# Mutating a minibinder against a response regulatory domain-containing protein

The target is a response regulatory domain-containing protein from a Deltaproteobacteria bacterium.

Target sequence: MKPRWIVCEDGDEYLTRFSRFLGDRFEFTPASDLSGALAAAPGAQGLLLDLDFRRTDPARLVDESGAAQAQRAAGERARLSEVQGILILRALRSRGVRLPALLCADLDDAERTARLQSDLAPLEIVPGSEGVFAIAERMRRAAGE

Starting minibinder: SRARRIAARLARLLRRMHRLARILRKNRLSERQVRRLDRIHARLLARILRLRAEFVRAHGGGATYAQKVIDDAVINAAMNWRKYMRRRQ

All structures and effects on binding here are a model's predictions, not measurements.

## D72N

Incorporating D72N is predicted to reduce affinity sharply. Asp72, in binder helix 3, forms a salt bridge with target Arg17, rests against Phe21 and Val132, and hydrogen-bonds to the Val132 backbone. With asparagine, the binder cannot be placed reliably on the target. The two side chains are nearly the same shape, so the negative charge probably matters.

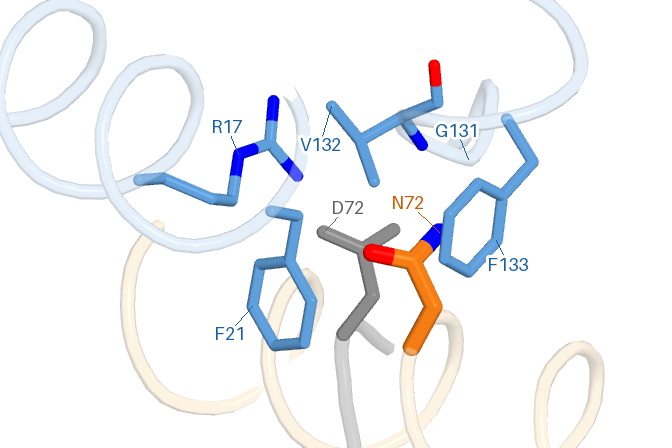
D72N is shown near target Arg17, Phe21 and Val132, with the old side chain gray, the new one orange and target residues blue. Only one of the repeated predictions is pictured each time, with dashes for its possible hydrogen bonds; the description keeps to bonds found in a majority of the models.

## R25E, K68F, I75M and N76D

Computed for R25E, K68F, I75M and N76D together: much weaker binding, with no dependable bound structure. In the working design, Arg25 of helix 1 grazes target Asp52, Arg54 and Asp106. On helix 3, Lys68 lies against target Phe133, Ile75 against Arg20 and Phe21, and Asn76 hydrogen-bonds to Arg17 and the Gly128 backbone. Aspartate cannot donate a hydrogen bond as asparagine does, but any of these mutations could be responsible.

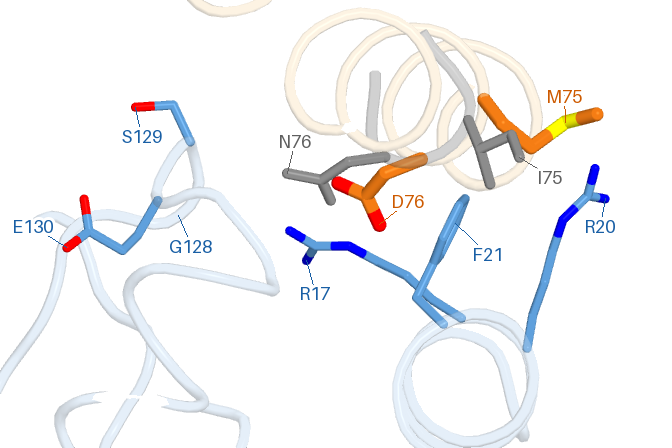
N76D and I75M are laid onto the earlier pose, near target Arg17, Arg20, Phe21 and Gly128.

## R22H and D72T

Against the working design, the R22H/D72T variant loses heavily on predicted affinity. Binder Arg22, in helix 1, pairs with target Asp106, and Asp72 with target Arg17. Histidine is short and mostly neutral, and threonine is uncharged, so neither is suited to maintaining a salt bridge. No convincing complex emerges.

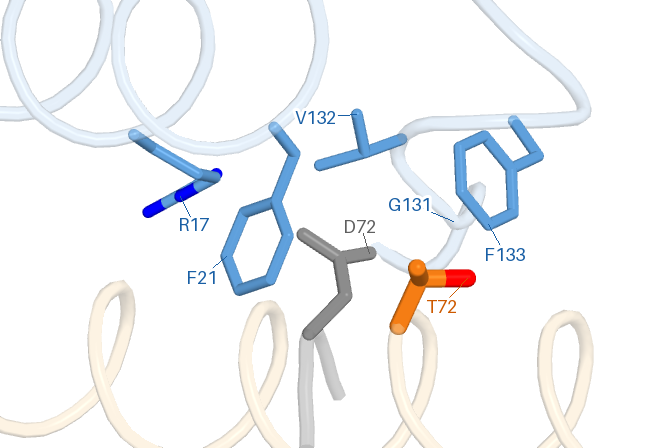
D72T is shown beside target Arg17, Phe21 and Val132.

## Y65A and D72N

Think of Y65A with D72N as a major downgrade to predicted binding. Alanine removes the ring that binder Tyr65, in helix 3, lays against target Phe133, and the binding mode again becomes uncertain. Since D72N does this alone, the variant says little about position 65.

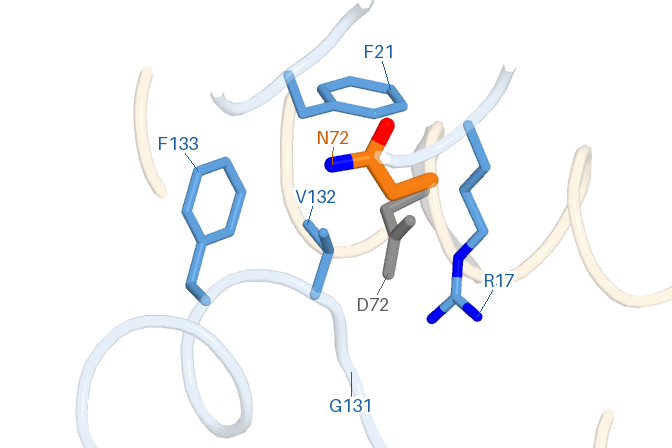
D72N is laid onto the earlier pose, near target Arg17, Val132 and Phe133.

## I75V

Given I75V, predicted binding rises. Binder Ile75 touches target Arg20 and Phe21, whereas valine touches Arg17 and Phe21. One carbon smaller but still nonpolar, it may fit better between the aromatic ring and the hydrocarbon stem of Arg17. This variant becomes the working design.

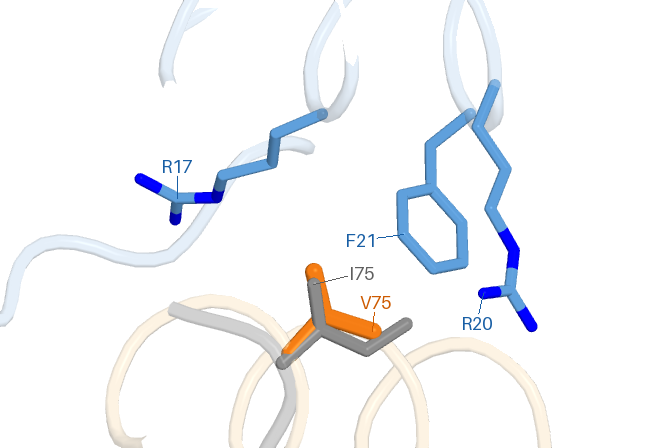
I75V is shown with target Arg17, Arg20 and Phe21.

## N80D, R82E and K83I

Incorporating N80D, R82E and K83I in helix 3 is expected to reduce affinity greatly. Binder Asn80 only brushes target Tyr14 and Gly128, while Asp80 forms a salt bridge with Arg17 as the binder adopts a different pose. However, Glu82 loses arginine's salt bridges to target Asp12 and Glu13, and Ile83 loses lysine's bridge to Asp50 and contact with Glu13. Removing positive charge opposite these acids plausibly outweighs the new pairing.

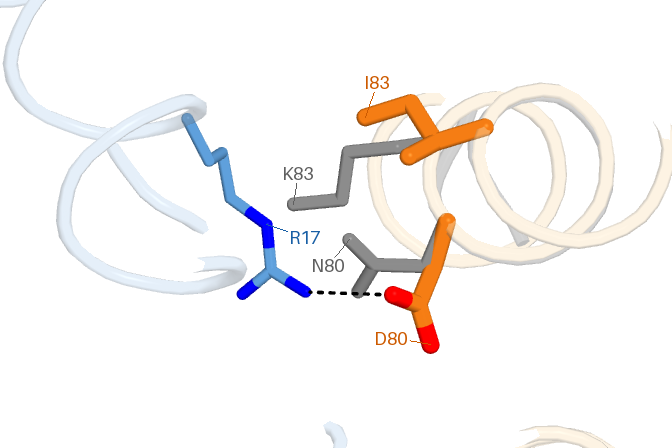
K83I and N80D are shown with target Arg17, with the old binder laid onto the new pose.

## L10I

Computed for L10I: weaker binding. Neither leucine nor isoleucine at this helix 1 position makes lasting contact with the target, and binder Arg87 even gains a salt bridge to target Asp52. The contacts do not explain the loss, though isoleucine's branching near the backbone may suit the helix less well.

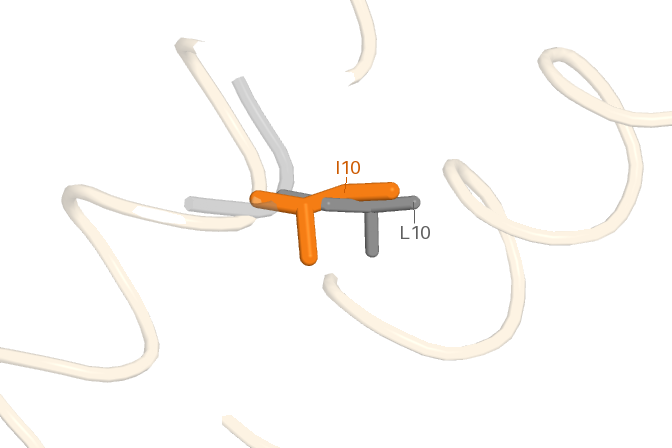
L10I is shown with no target residue close enough to draw.

## R25N and D71F

The R25N/D71F variant loses to the working design by a wide margin in predicted affinity. Binder Arg25 now bridges to target Asp106, but asparagine merely skims Arg54. On helix 3, Phe71 keeps aspartate's contact with target Phe21 and adds Arg20. Binder Arg87 also loses a salt bridge to target Asp10. The added nonpolar contact apparently fails to offset the lost charge pairs.

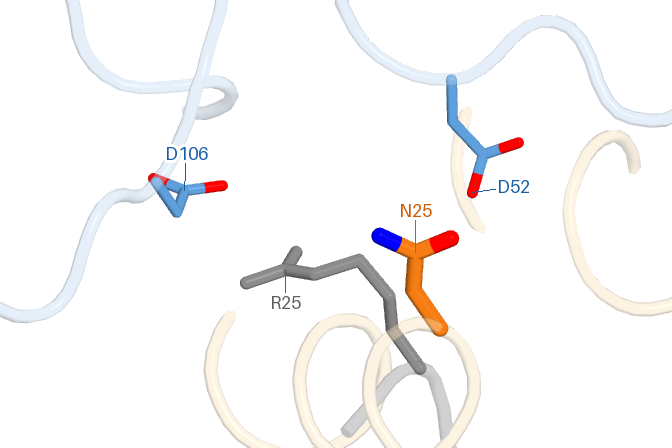
R25N is shown near target Asp52 and Asp106.

## R82Q

Think of R82Q as a downgrade to predicted binding. Binder Arg82 bridges to target Asp12 and Glu13, while neutral glutamine holds no persistent contact. Binder Arg86 picks up Glu13, which may compensate only partly. This isolated mutation suggests that positive charge is useful opposite these acids.

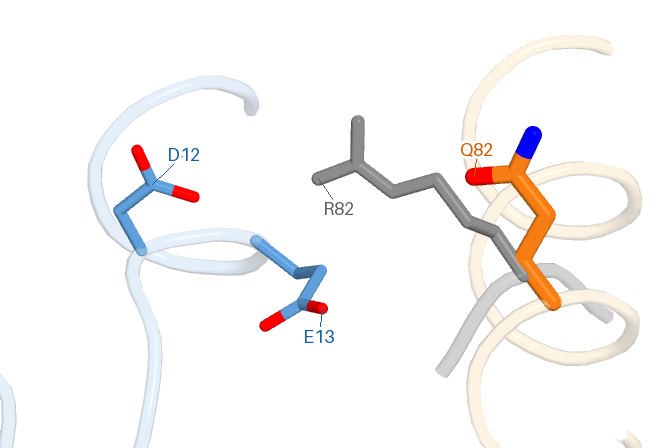
R82Q is shown facing target Asp12 and Glu13.

## K26G and Y65D

Given K26G and Y65D, predicted binding stays about level, and the working design is kept. Gly26, in helix 1, gives up lysine's salt bridge to target Asp108, and Asp65 gives up tyrosine's contact with target Phe133. Elsewhere, binder Arg22 settles against target Asp106, while binder Met79 leaves Thr16. The lost contacts may be dispensable, or the changes may offset each other.

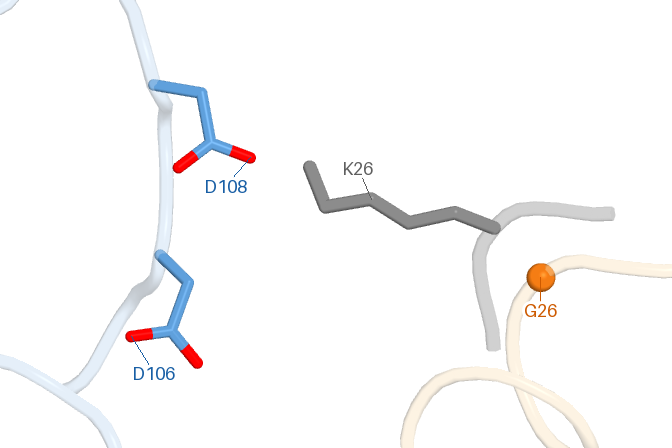
K26G is shown near target Asp106 and Asp108.

## D72E and M79I

Incorporating D72E and M79I is predicted to reduce affinity severely, leaving no trustworthy complex. Glutamate keeps the charge of binder Asp72, but its extra carbon may misplace the carboxylate between target Arg17 and the Val132 backbone. Isoleucine also replaces the flexible Met79 of helix 3, which lies against target Glu13 and Thr16, so the cause is not isolated.

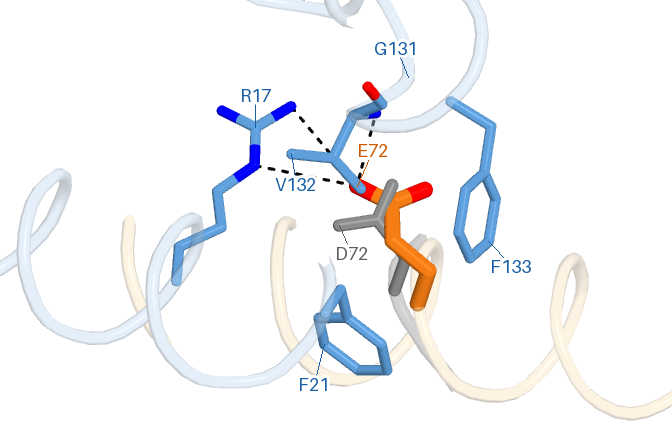
D72E is shown among target Arg17, Phe21 and Val132.

## V69D and V75Q

Computed for V69D with V75Q: weaker binding. Binder position 69, in helix 3, still touches target Phe133, but now offers a charged group to a nonpolar ring. Gln75 exchanges valine's contacts with target Arg17 and Phe21 for a hydrogen bond to Arg20, and binder Arg87 gains a bridge to target Asp52. The polar gains seem not to repay the poorer nonpolar fit.

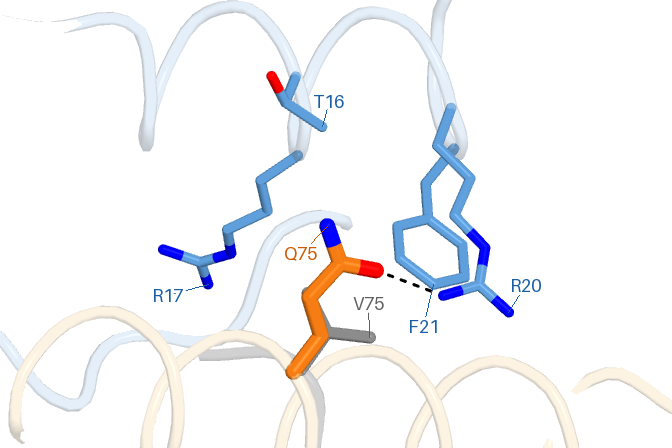
V75Q is shown near target Arg17, Arg20 and Phe21.

## Y65N, K68H, M79V and R86T

Against the working design, the variant with Y65N, K68H, M79V and R86T loses badly on predicted affinity. Binder Asn65 leaves target Phe133, although His68 stays against it. Val79 keeps methionine's contact with target Glu13 but not Thr16, and binder Val75 slips off target Arg17. Thr86 scarcely reaches target Arg55, removing a like-charge encounter to no evident benefit. Thinner packing along helix 3 is a plausible cause.

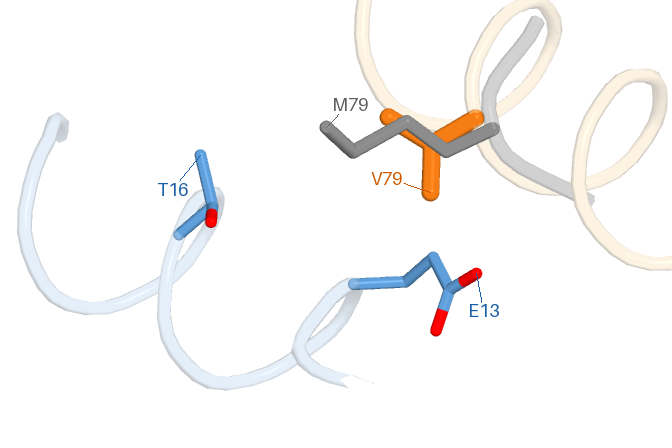
M79V is shown beside target Glu13 and Thr16.

## Y65F and V75T

Think of Y65F with V75T as a step down in predicted binding. Binder Phe65 preserves the contact with target Phe133. Thr75, like glutamine earlier, hydrogen-bonds to target Arg20 in place of resting on Arg17 and Phe21, and binder Lys83 loses touch with target Glu13. Threonine is nearly valine's shape, which hints that position 75 needs nonpolar character, though neither polar replacement is tested alone.

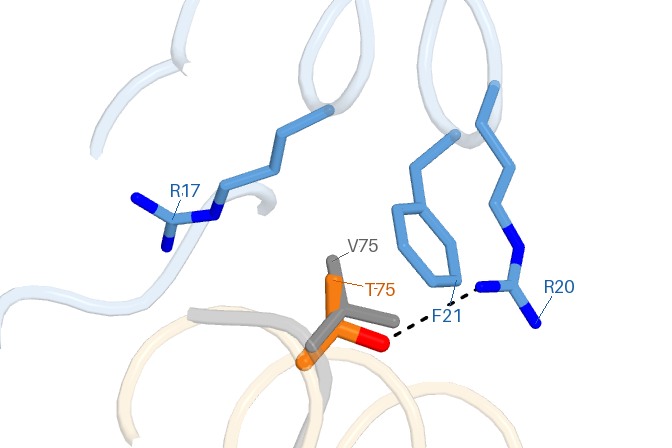
V75T is shown with target Arg17, Arg20 and Phe21.

## H59E and K68R

Given H59E and K68R, predicted binding rises. Binder position 59, in helix 2, has no sustained target contact before or after. Arg68 lies against target Phe133 as lysine does, and its flat guanidinium group may suit the ring better. The contacts cannot apportion the gain, and both mutations join the working design.

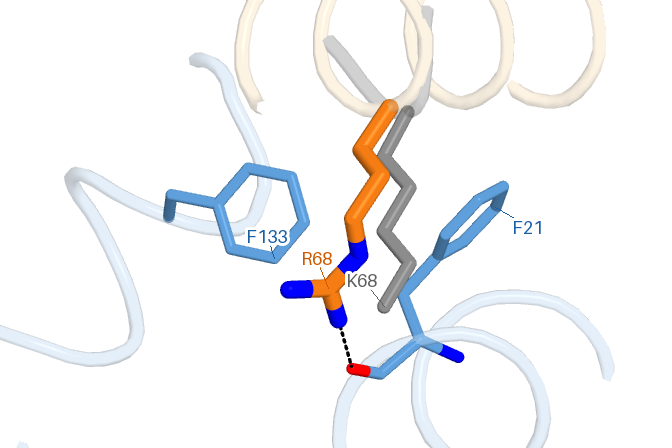
K68R is shown near target Phe21 and Phe133.

## H18M, V69T, D71Q and D72E

Incorporating H18M, V69T, D71Q and D72E is expected to reduce affinity drastically, and the binder's placement becomes unreliable. The mutations alter binder His18, in helix 1 against target Ser129, along with Val69 against Phe133, Asp71 against Phe21 and Asp72 against Arg17. Every replacement of Asp72 so far has brought the same uncertainty, making D72E the leading suspect.

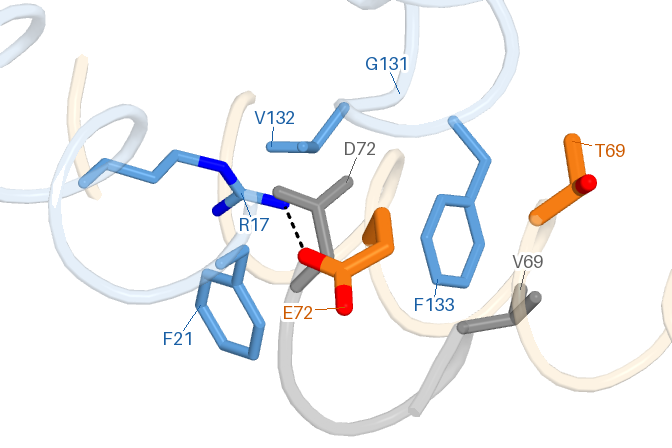
D72E and V69T are shown near target Arg17, Val132 and Phe133.

## A42R, Y65F, V74I and N80Q

Computed for A42R, Y65F, V74I and N80Q together: tighter binding. Binder positions 42, in helix 2, and 74, in helix 3, stay clear of the target, and Phe65 keeps tyrosine's contact with target Phe133. Whereas Asn80 just grazes target Gly128, the longer Gln80 hydrogen-bonds to Tyr14. That bond is a plausible contributor, though not isolated. All four mutations are carried forward.

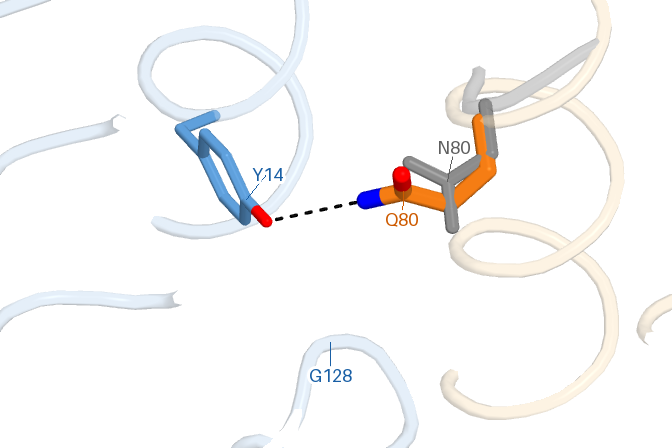
N80Q is shown with target Tyr14 and Gly128.

## A73G, W81F and R88H

Against the working design, the A73G/W81F/R88H variant wins on predicted affinity and replaces it. None of these helix 3 positions engages the target before or after, so the effect is presumably indirect. Binder Arg25 gains contact with target Asp106 and a salt bridge to Asp108, and binder Asp71 pairs with target Arg20. Meanwhile, binder Arg82 loses its bridges to target Asp12 and Glu13, and binder Lys83 leaves Glu13. A small adjustment of the helices could underlie this exchange.

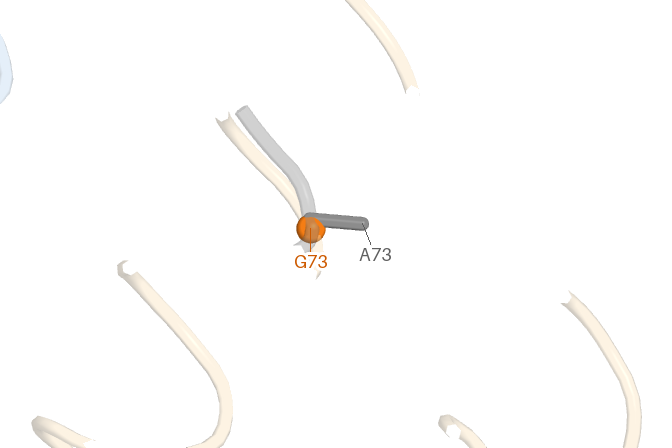
A73G is shown with no target residue near enough to draw.

## What the target favors

The best design carries A42R, H59E, Y65F, K68R, A73G, V74I, I75V, N80Q, W81F and R88H. It is predicted to bind far better than the starting design, with a confidently modelled interface.

Final minibinder: SRARRIAARLARLLRRMHRLARILRKNRLSERQVRRLDRIHRRLLARILRLRAEFVRAEGGGATFAQRVIDDGIVNAAMQFRKYMRRHQ

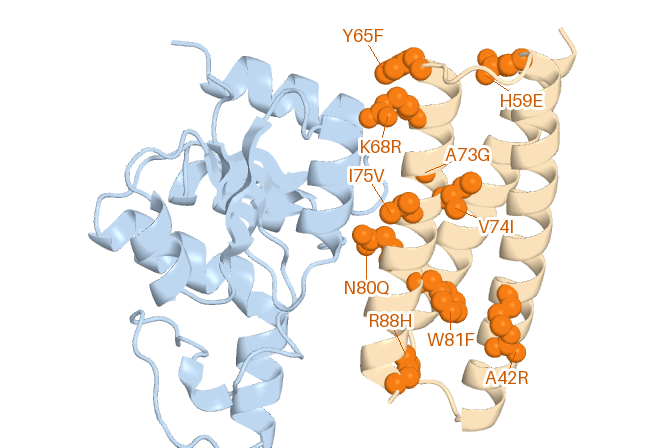
The final complex shows the target in pale blue, the binder in pale orange and side chains that differ from the start as orange spheres.

The predictions favor a binder anchored by helix 3, with the short, acidic Asp72 pairing with target Arg17 and hydrogen-bonding to the Val132 backbone. Nearby, they favor a small nonpolar Val75 against target Arg17, a flexible Met79 against Glu13 and Tyr14, and amides at 76 and 80, which hydrogen-bond to Arg17 and the Gly128 backbone, and to Tyr14, respectively. Binder Phe65, Arg68 and Val69 cover target Phe133, although the ring at 65 may be optional. Binder Arg68 also bonds to the target's Phe21 backbone, while Asp71 pairs with Arg20.

Opposite the target's acids, the predictions favor long basic side chains: Arg25 for Asp108, Lys83 for Asp50, Arg86 for Glu13 and Arg87 for Asp52. The exact partners shift between designs, as binder Arg82 shows.

Above all, the predictions argue against replacing Asp72. More tentatively, since most evidence comes from combined mutations, they disfavor polar residues at 75, branched residues at 79, and stripping positive charge from 25, 82 or 83.